# How a three-helix minibinder meets PsbP: a residue-by-residue tutorial

The target is the PsbP protein from Sphaerotilaceae, possibly a single domain of it.

Target sequence: MTPLATLAMAMSLPACTPTMDWRAVRLEPDARLQFPCKPDRHERSVELPGDAAPARVPARMLVCDAGEVTWSATQYTLADPNAATAAAASLQAVLLDNLKARDVQASSPQVPGATPGTAWRATMSGQRPDGSAVQARALFVARGARVYQLVVLARPKADAGWIPAAQEFLDGLRWSV

Starting binder: MTETIEESMERFAEELEERFGEDLKGRPTLEWLLLLEYKRLREEGKSNEEAREIIRKRLRKRIEEERRRQ

Computed backbone of the complex, before any changes:
Amino acid sequence: MTPLATLAMAMSLPACTPTMDWRAVRLEPDARLQFPCKPDRHERSVELPGDAAPARVPARMLVCDAGEVTWSATQYTLADPNAATAAAASLQAVLLDNLKARDVQASSPQVPGATPGTAWRATMSGQRPDGSAVQARALFVARGARVYQLVVLARPKADAGWIPAAQEFLDGLRWSV
Amino acid sequence: MTETIEESMERFAEELEERFGEDLKGRPTLEWLLLLEYKRLREEGKSNEEAREIIRKRLRKRIEEERRRQ
């Protein structure tokens, strides 16, 4: 660190580096999240698992890669609250299959603002599509006609600080009052 | 003239839906994971076409594995 870099670096701390630069973000109309890096936003029409018809729904996705950890949040909008509850369960099963998950430990926490009984929180070991190992932590909830899917994927070399950060990320989902 | 990695990823997502939509039905997480792998390959220096072909092969392999398990 040079003296010139030091003066500029008070404002140039690695805030532009995707490691632990927490950002408040929104998923409209009322969800608020915190990400440890600046996420990219994507909107897609996606086909959901299960027998709900029509199965294509709007999805809004926030994703950032911070070195060895990928942080994501996806909002799916369904036709009604019952469809959202059913879709949340189906999406949980698909996540486990997609990651070839092992050592799954799951719970049903209370999440303020979520539809009662719809929260699913889990840790697991798995594989990315390229076959490489990951550790994953996930939260699913339904609220109204929407499903929220938060997933953290950590590579084996990830600094252990990702674990408390994942807790903060998954615990940070809130809705405006 | 020059396309960002994110712009190329969005166009690749359209290709995956067009060509593999039947096999991606009900699998939005798989599609998403494949797009993240594409992005990482590009950031590692693979060209657009090299990265896309690697991802297509991974998807075809996964589809074949699913058919054998069914």
């Amino acid at each position: 660190m040079t003296p010139l870099a030091t003066l500029a670096m008070a404002m140039s701390l690695p805030a532009c580096t995707p490691t632990m630069d927490w950002r408040a973000v929104r998923l409209e109309p009322d969800a608020r999240l915190q990400f440890p890096c600046k996420p990219d936003r994507h909107e897609r029409s996606v086909e959901l698992p299960g027998d709900a018809a029509p199965a294509r729904v709007p999805a809004r996705m926030l994703v950032c890669d911070a070195g060895e950890v990928t942080w994501s949040a996806t909002q799916y909008t369904l036709a009604d609250p019952n469809a959202a509850t059913a879709a949340a369960a189906s999406l949980q099963a698909v996540l486990l299959d997609n990651l070839k998950a092992r050592d799954v430990q799951a719970s049903s926490p209370q999440v303020p603002g979520a539809t009662p009984g719809t929260a699913w929180r889990a840790t697991m070991s798995g594989q990315r599509p390229d076959g490489s190992a990951v550790q994953a932590r996930a939260l699913f909830v339904a609220r109204g006609a929407r499903v929220y899917q938060l997933v953290v994927l950590a590579r084996p070399k990830a600094d252990a600080g990702w674990i408390p950060a994942a807790q903060e990320f998954l615990d940070g989902l809130r809705w405006s009052v | 003239m020059t396309e960002t990695i994110e712009e190329s990823m969005e166009r690749f997502a359209e290709e995956l839906e067009e060509r593999f939509g039947e096999d991606l039905k009900g699998r939005p997480t798989l599609e998403w994971l494949l797009l993240l792998e594409y992005k990482r390959l590009r950031e590692e220096g693979k060209s657009n076409e090299e990265a896309r072909e690697i991802i297509r092969k991974r998807l075809r392999k996964r589809i074949e594995e699913e058919r054998r398990r069914q």

Every structure and every verdict on binding here was computed from predicted models; nothing was measured in a laboratory.

## Helix 2 beside P129 and D130

The first mutant carried L34V, compared with the starting design as the baseline. Binder L34, in helix 2, rested against target P129. The substitution was expected to help, and V34 joined the baseline. It kept the P129 contact, and binder L30 now reached P129 too, while helix 3 lost two salt bridges, E65 to target K100 and R69 to target D97. Both side chains are nonpolar, so the contacts do not clearly explain the gain.

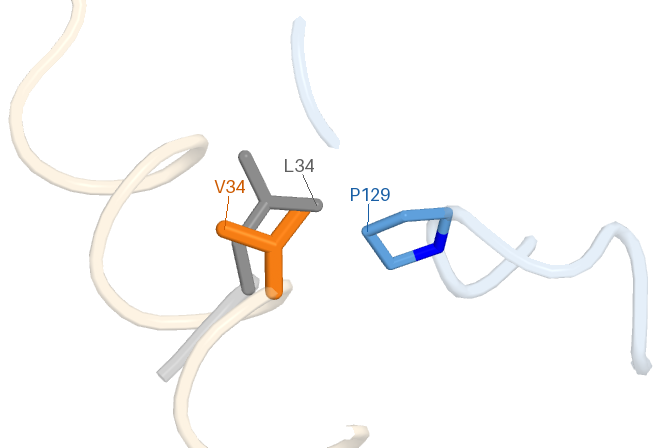
Close-up of L34V beside target P129, with the old side chain in gray, the new one in orange and the target's residue in blue. These views use one predicted model apiece and draw its polar contacts as dashes; only those that persist from model to model count as bonds in the text.

Next came E37R, one helical turn further on. Binder E37 sat near target D130, acid facing acid. Predicted affinity fell sharply, and the baseline kept E37. The model gave no dependable placement for R37, so there were no new contacts to read. On charge alone arginine should suit D130, so this large loss remains unexplained.

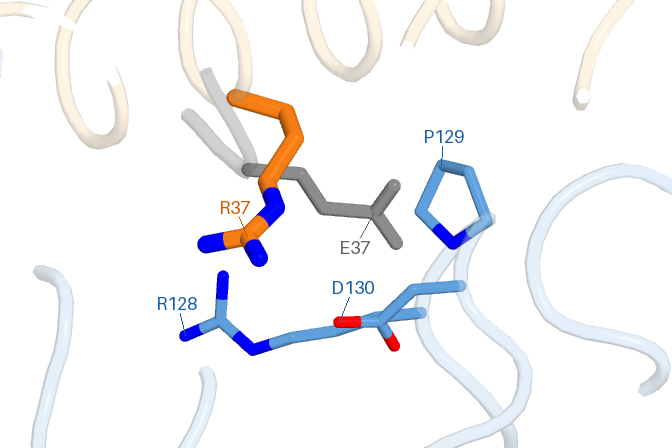
Close-up of E37R with target R128, P129 and D130.

The L33Q mutant changed another helix 2 residue that lay against target P129. The substitution was expected to hurt, so L33 stayed. Q33 did gain a hydrogen bond to target N98 and touched P129 and L153, while binder W32 met R44 and binder R62 met N98. A likely reason is that a polar amide paid a cost for sitting against nonpolar P129 and L153, one that the new hydrogen bond did not repay.

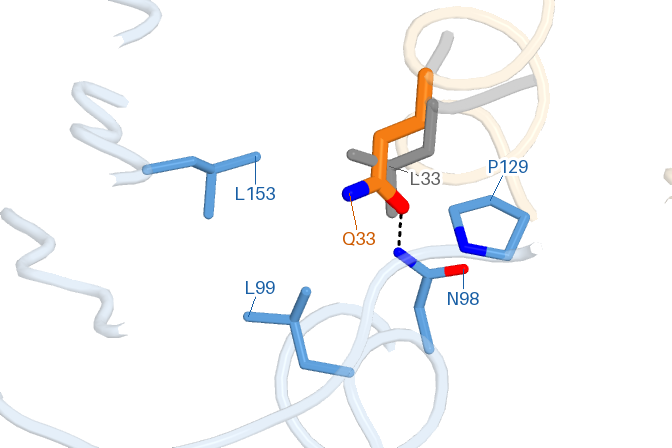
Close-up of L33Q with target N98, L99, P129 and L153.

## The loop before helix 2

One mutant combined K25R, R27Q and E37L. In the baseline, loop residue K25 lay against target E47, loop residue R27 formed a salt bridge with target D97, and E37 again sat near D130. Predicted affinity fell, and none of the three was kept. R25 made only slight contact with E47, Q27 rested on target V94 and N98, and L37 lay against D130, while binder T29 lost its contact with N98. Because the substitutions came together, the loss cannot be pinned on any one of them.

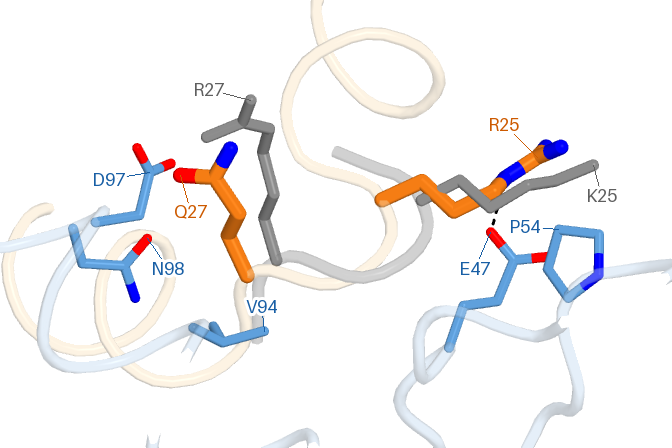
Close-up of K25R and R27Q with target E47, P54, V94, D97 and N98.

Another triple mutant spanned all three helices: E17D, T29K and R58L. Binder E17 in helix 1 paired with target R56. T29, at the start of helix 2, touched L95 and N98 and hydrogen-bonded to Q149. R58 in helix 3 formed a salt bridge with D130. Together the changes were expected to hurt, and the baseline stood. None of the new side chains had a trustworthy position. Lysine's charge beside nonpolar L95 is one plausible cost, but nothing here isolates it.

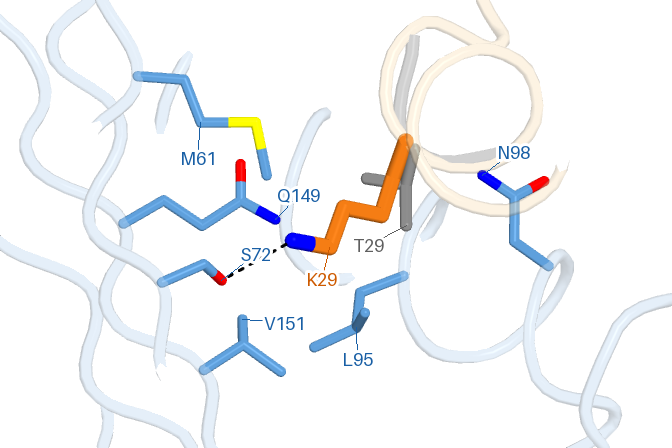
Close-up of T29K with target M61, S72, L95, N98, Q149 and V151.

R27F then tested the loop position alone, where binder R27 paired with target D97. Predicted affinity fell, and R27 remained. F27 found no lasting partner on the target, and neighboring K25 lost its contact with E47. Phenylalanine has neither a charge for D97 nor a polar group to hydrogen-bond with, which probably accounts for the loss.

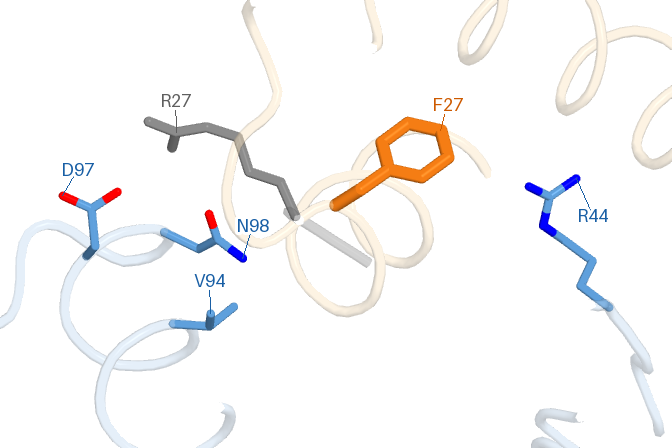
Close-up of R27F with target R44, V94, D97 and N98.

## Helix 2 across the strands, with help from helices 1 and 3

The next mutant joined P28L, W32Q and R40D, all in helix 2. Binder P28 covered target V46 and Y76, W32 covered H42, M61 and V63, and R40 lay against R155 despite their matching charges. The combination was expected to hurt and was not adopted. L28 added M61 to its contacts, and D40 formed salt bridges with R128 and R155 but sat near acidic D65. Q32, however, kept only M61. The smaller, non-aromatic glutamine may have cost more than the new contacts returned, though the three changes cannot be separated.

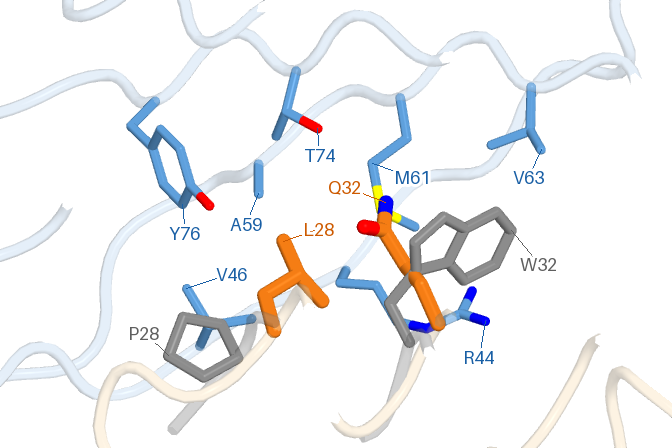
Close-up of P28L and W32Q with target R44, V46, A59, M61, V63, T74 and Y76.

E6H, L35E and E37K followed as a set. Binder E6, in helix 1, sat near target D40 with like charge, L35 only grazed R44, and E37 faced D130. Predicted affinity dropped steeply, leaving the baseline unchanged. No new side chain could be placed with confidence. Simple charge matching would have favored glutamate near R44 and lysine near D130, so the contacts do not explain this result.

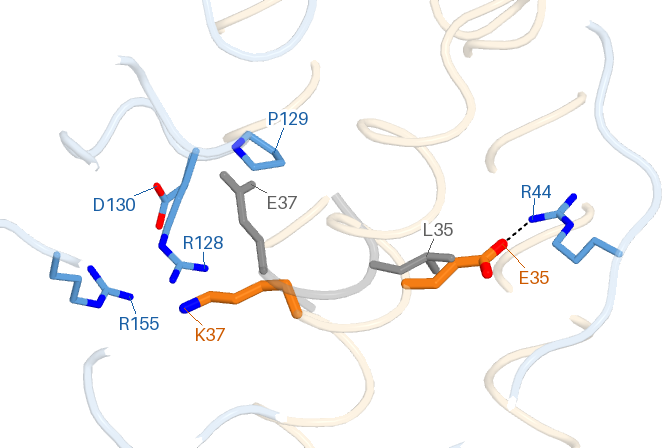
Close-up of L35E and E37K with target R44, R128, P129, D130 and R155.

A further mutant carried E10R, L30H and R62L. Binder E10 made slight contact with target H42, L30 lay against N98 and P129, and the side chain of R62 hydrogen-bonded to the backbone of N98, close to K100. The set was expected to hurt badly, and all three original residues stayed. The model offered no reliable pose for the replacements. Losing the nonpolar L30 or the hydrogen-bonding R62 could each have contributed, but their effects cannot be told apart.

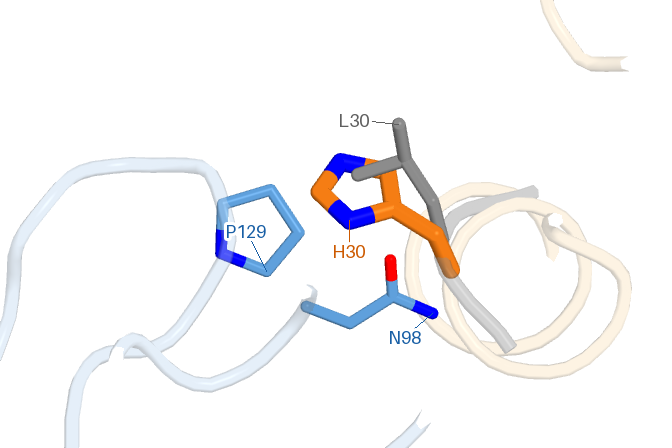
Close-up of L30H with target N98 and P129.

## Helix 3 beside N98 and K100

R62H examined that helix 3 position by itself. Binder R62 still held the backbone of target N98 through its side chain, with K100's like charge nearby. The change was expected to hurt, and R62 was retained. H62 made only faint contact with N98 and K100, even though binder E65 gained a salt bridge to K100. Histidine is shorter than arginine, so the lost hydrogen bond is the likeliest cause.

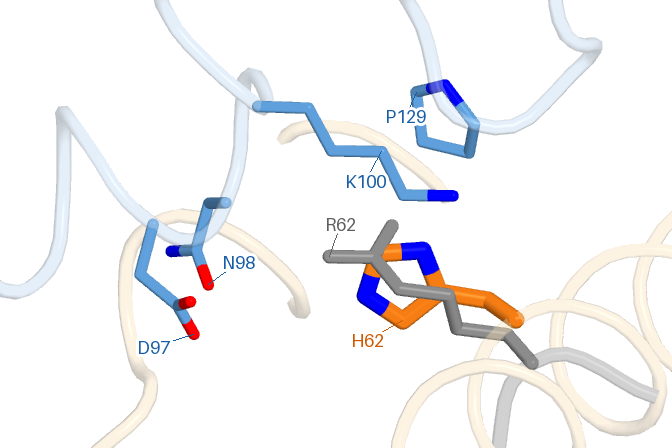
Close-up of R62H with target D97, N98, K100 and P129.

## The center of helix 2, from R44 to P129

In the E31F mutant, the residue replaced was a helix 2 glutamate that lightly touched target R44. Predicted affinity rose, and F31 entered the baseline. The new ring packed against R44, as did binder W32, and the backbones of binder T29 and L30 each gained a hydrogen bond to N98. Aromatic rings commonly pack well against arginine, which may explain the improvement.

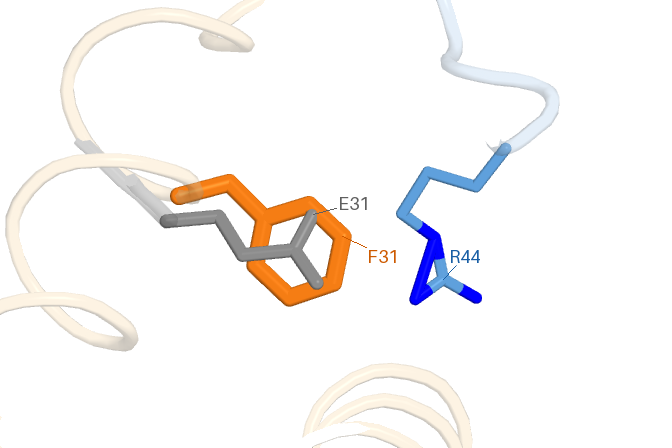
Close-up of E31F with target R44.

W32K came next. Binder W32 now covered target H42, R44 and M61. Predicted affinity fell steeply, so the tryptophan stayed. K32 had no dependable position. Lysine lacks an aromatic surface and brings a positive charge toward R44, both likely drawbacks.

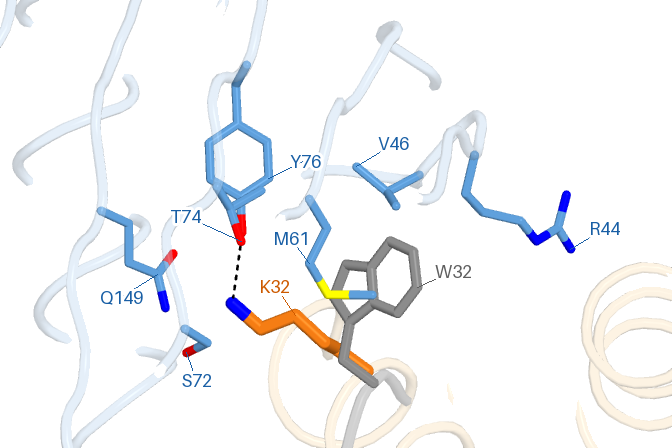
Close-up of W32K with target R44, V46, M61, S72, T74, Y76 and Q149.

At the same position, W32V replaced those contacts with H42, R44 and M61 by a small nonpolar side chain. It too was expected to hurt badly, and W32 remained. V32 could not be placed reliably either. Since valine is nonpolar, being greasy was evidently not enough; the size and aromatic surface of tryptophan probably matter.

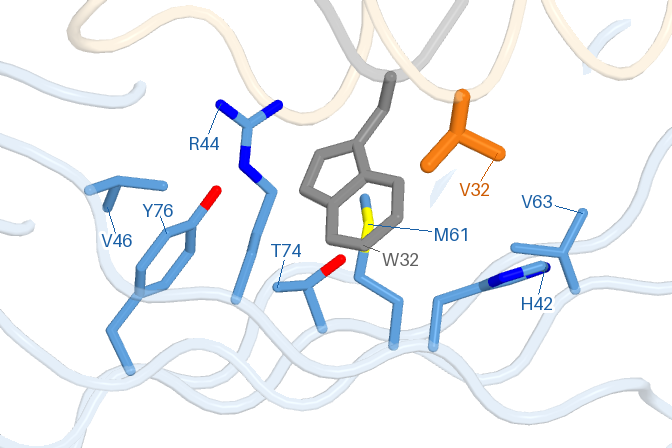
Close-up of W32V with target H42, R44, V46, M61, V63, T74 and Y76.

V34L returned to the side chain resting on target P129. Predicted affinity was essentially unchanged, and the baseline kept V34. L34 also lay against P129. Two nonpolar side chains of similar character seem to serve about equally well here.

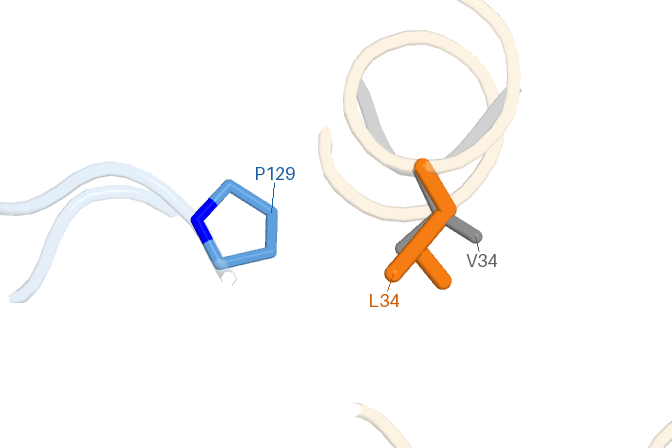
Close-up of V34L with target P129.

## The loop and the start of helix 2, with distant partners

The mutant with K25R, P28V and R58L altered three contacts: binder K25 with target E47, P28 with V46, Y76 and L91, and R58 with D130. The combination was expected to help, and all three changes joined the baseline. R25 formed a salt bridge with E47, V28 kept only Y76, and L58 still touched D130. Elsewhere, T29 lost its hydrogen bond to Q149, and E37 lost its contact with P129 and its hydrogen bond to D130's backbone. The new charge pair at E47 is a plausible benefit, but the credit cannot be divided.

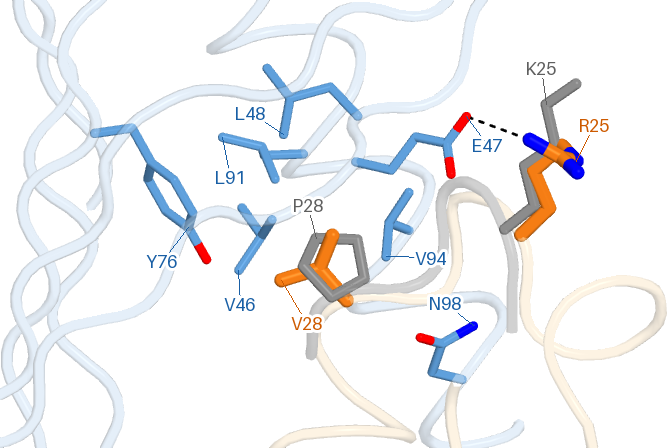
Close-up of K25R and P28V with target V46, E47, L48, Y76, L91, V94 and N98.

R27Q, V28P and L36F were then combined. Binder R27 paired with target D97, V28 touched Y76, and L36 rested on V63. Predicted affinity fell, and the baseline was left as it was. Q27 hydrogen-bonded to N98, P28 reached V46, P49, Y76 and L91, and F36 covered M61 and V63. T29 regained its bond to Q149 but lost its contacts with L95 and N98, including the backbone hydrogen bond. Those losses may have outweighed the added nonpolar contact, though no single substitution can be blamed.

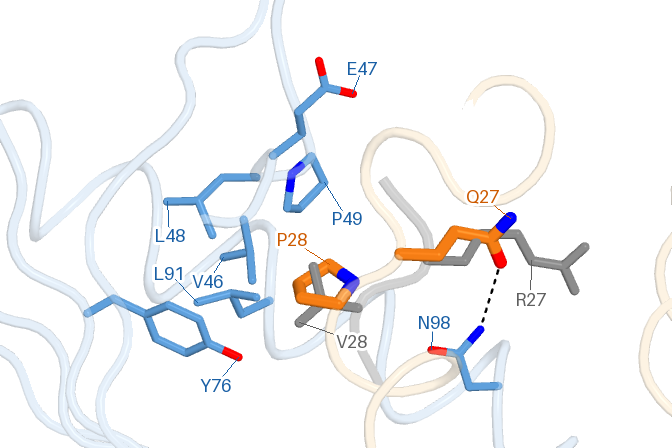
Close-up of R27Q and V28P with target V46, E47, L48, P49, Y76, L91 and N98.

Another mutant brought together E14D, R27Q and R52K. Binder E14 in helix 1 and R52 in helix 3 had no lasting target contact, while R27 still paired with D97. The set was expected to help, and all three substitutions were carried into the baseline. D14 formed a salt bridge with target R44, Q27 hydrogen-bonded to N98, and K52 still touched nothing, while V28 lost Y76. The new pairing with R44 may have helped, but the effects were not separated.

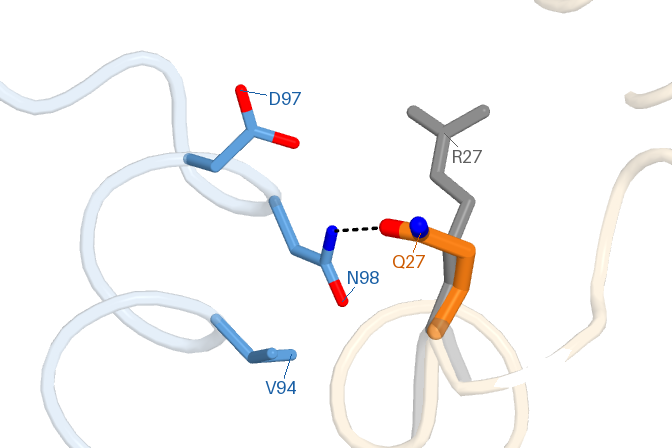
Close-up of R27Q with target V94, D97 and N98.

## The whole interface

That last mutant was the overall best, with a predicted affinity far above the starting design's. It carried E14D, K25R, R27Q, P28V, E31F, L34V, R52K and R58L.

Final binder: MTETIEESMERFADELEERFGEDLRGQVTLFWLVLLEYKRLREEGKSNEEAKEIIRKLLRKRIEEERRRQ

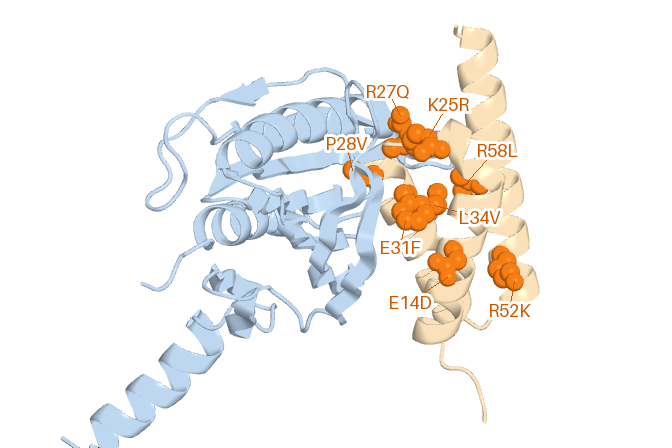
The whole final complex, with the target in pale blue, the binder in pale orange and the side chains that differ from the start as orange spheres.

## What this target wants from a binder

The predictions favor a binder whose helix 2 carries most of the interface. Position 32 gives the clearest lesson: keep tryptophan against H42, V46 and M61, since both lysine and valine were predicted to be far worse. Position 31 favors an aromatic ring against R44. Positions 33 and 34 suit nonpolar side chains at P129; glutamine at 33 was expected to hurt, while valine and leucine at 34 came out nearly even.

Around that core, polar partners matter. R62 should stay, to hold the backbone of N98. In the final model, acids at 10, 14 and 17 pair with R44, and R25 pairs with E47, but these benefits were never isolated. Position 27 needs a polar side chain, not phenylalanine: arginine can pair with D97 and glutamine can bond to N98. Glutamine appeared in both better and worse combinations, so its own value is uncertain.

Avoid arginine at 37, even though D130 is nearby; matching charges on paper did not predict success there. Treat 28 and 58 as open questions, because their substitutions were only tried in company.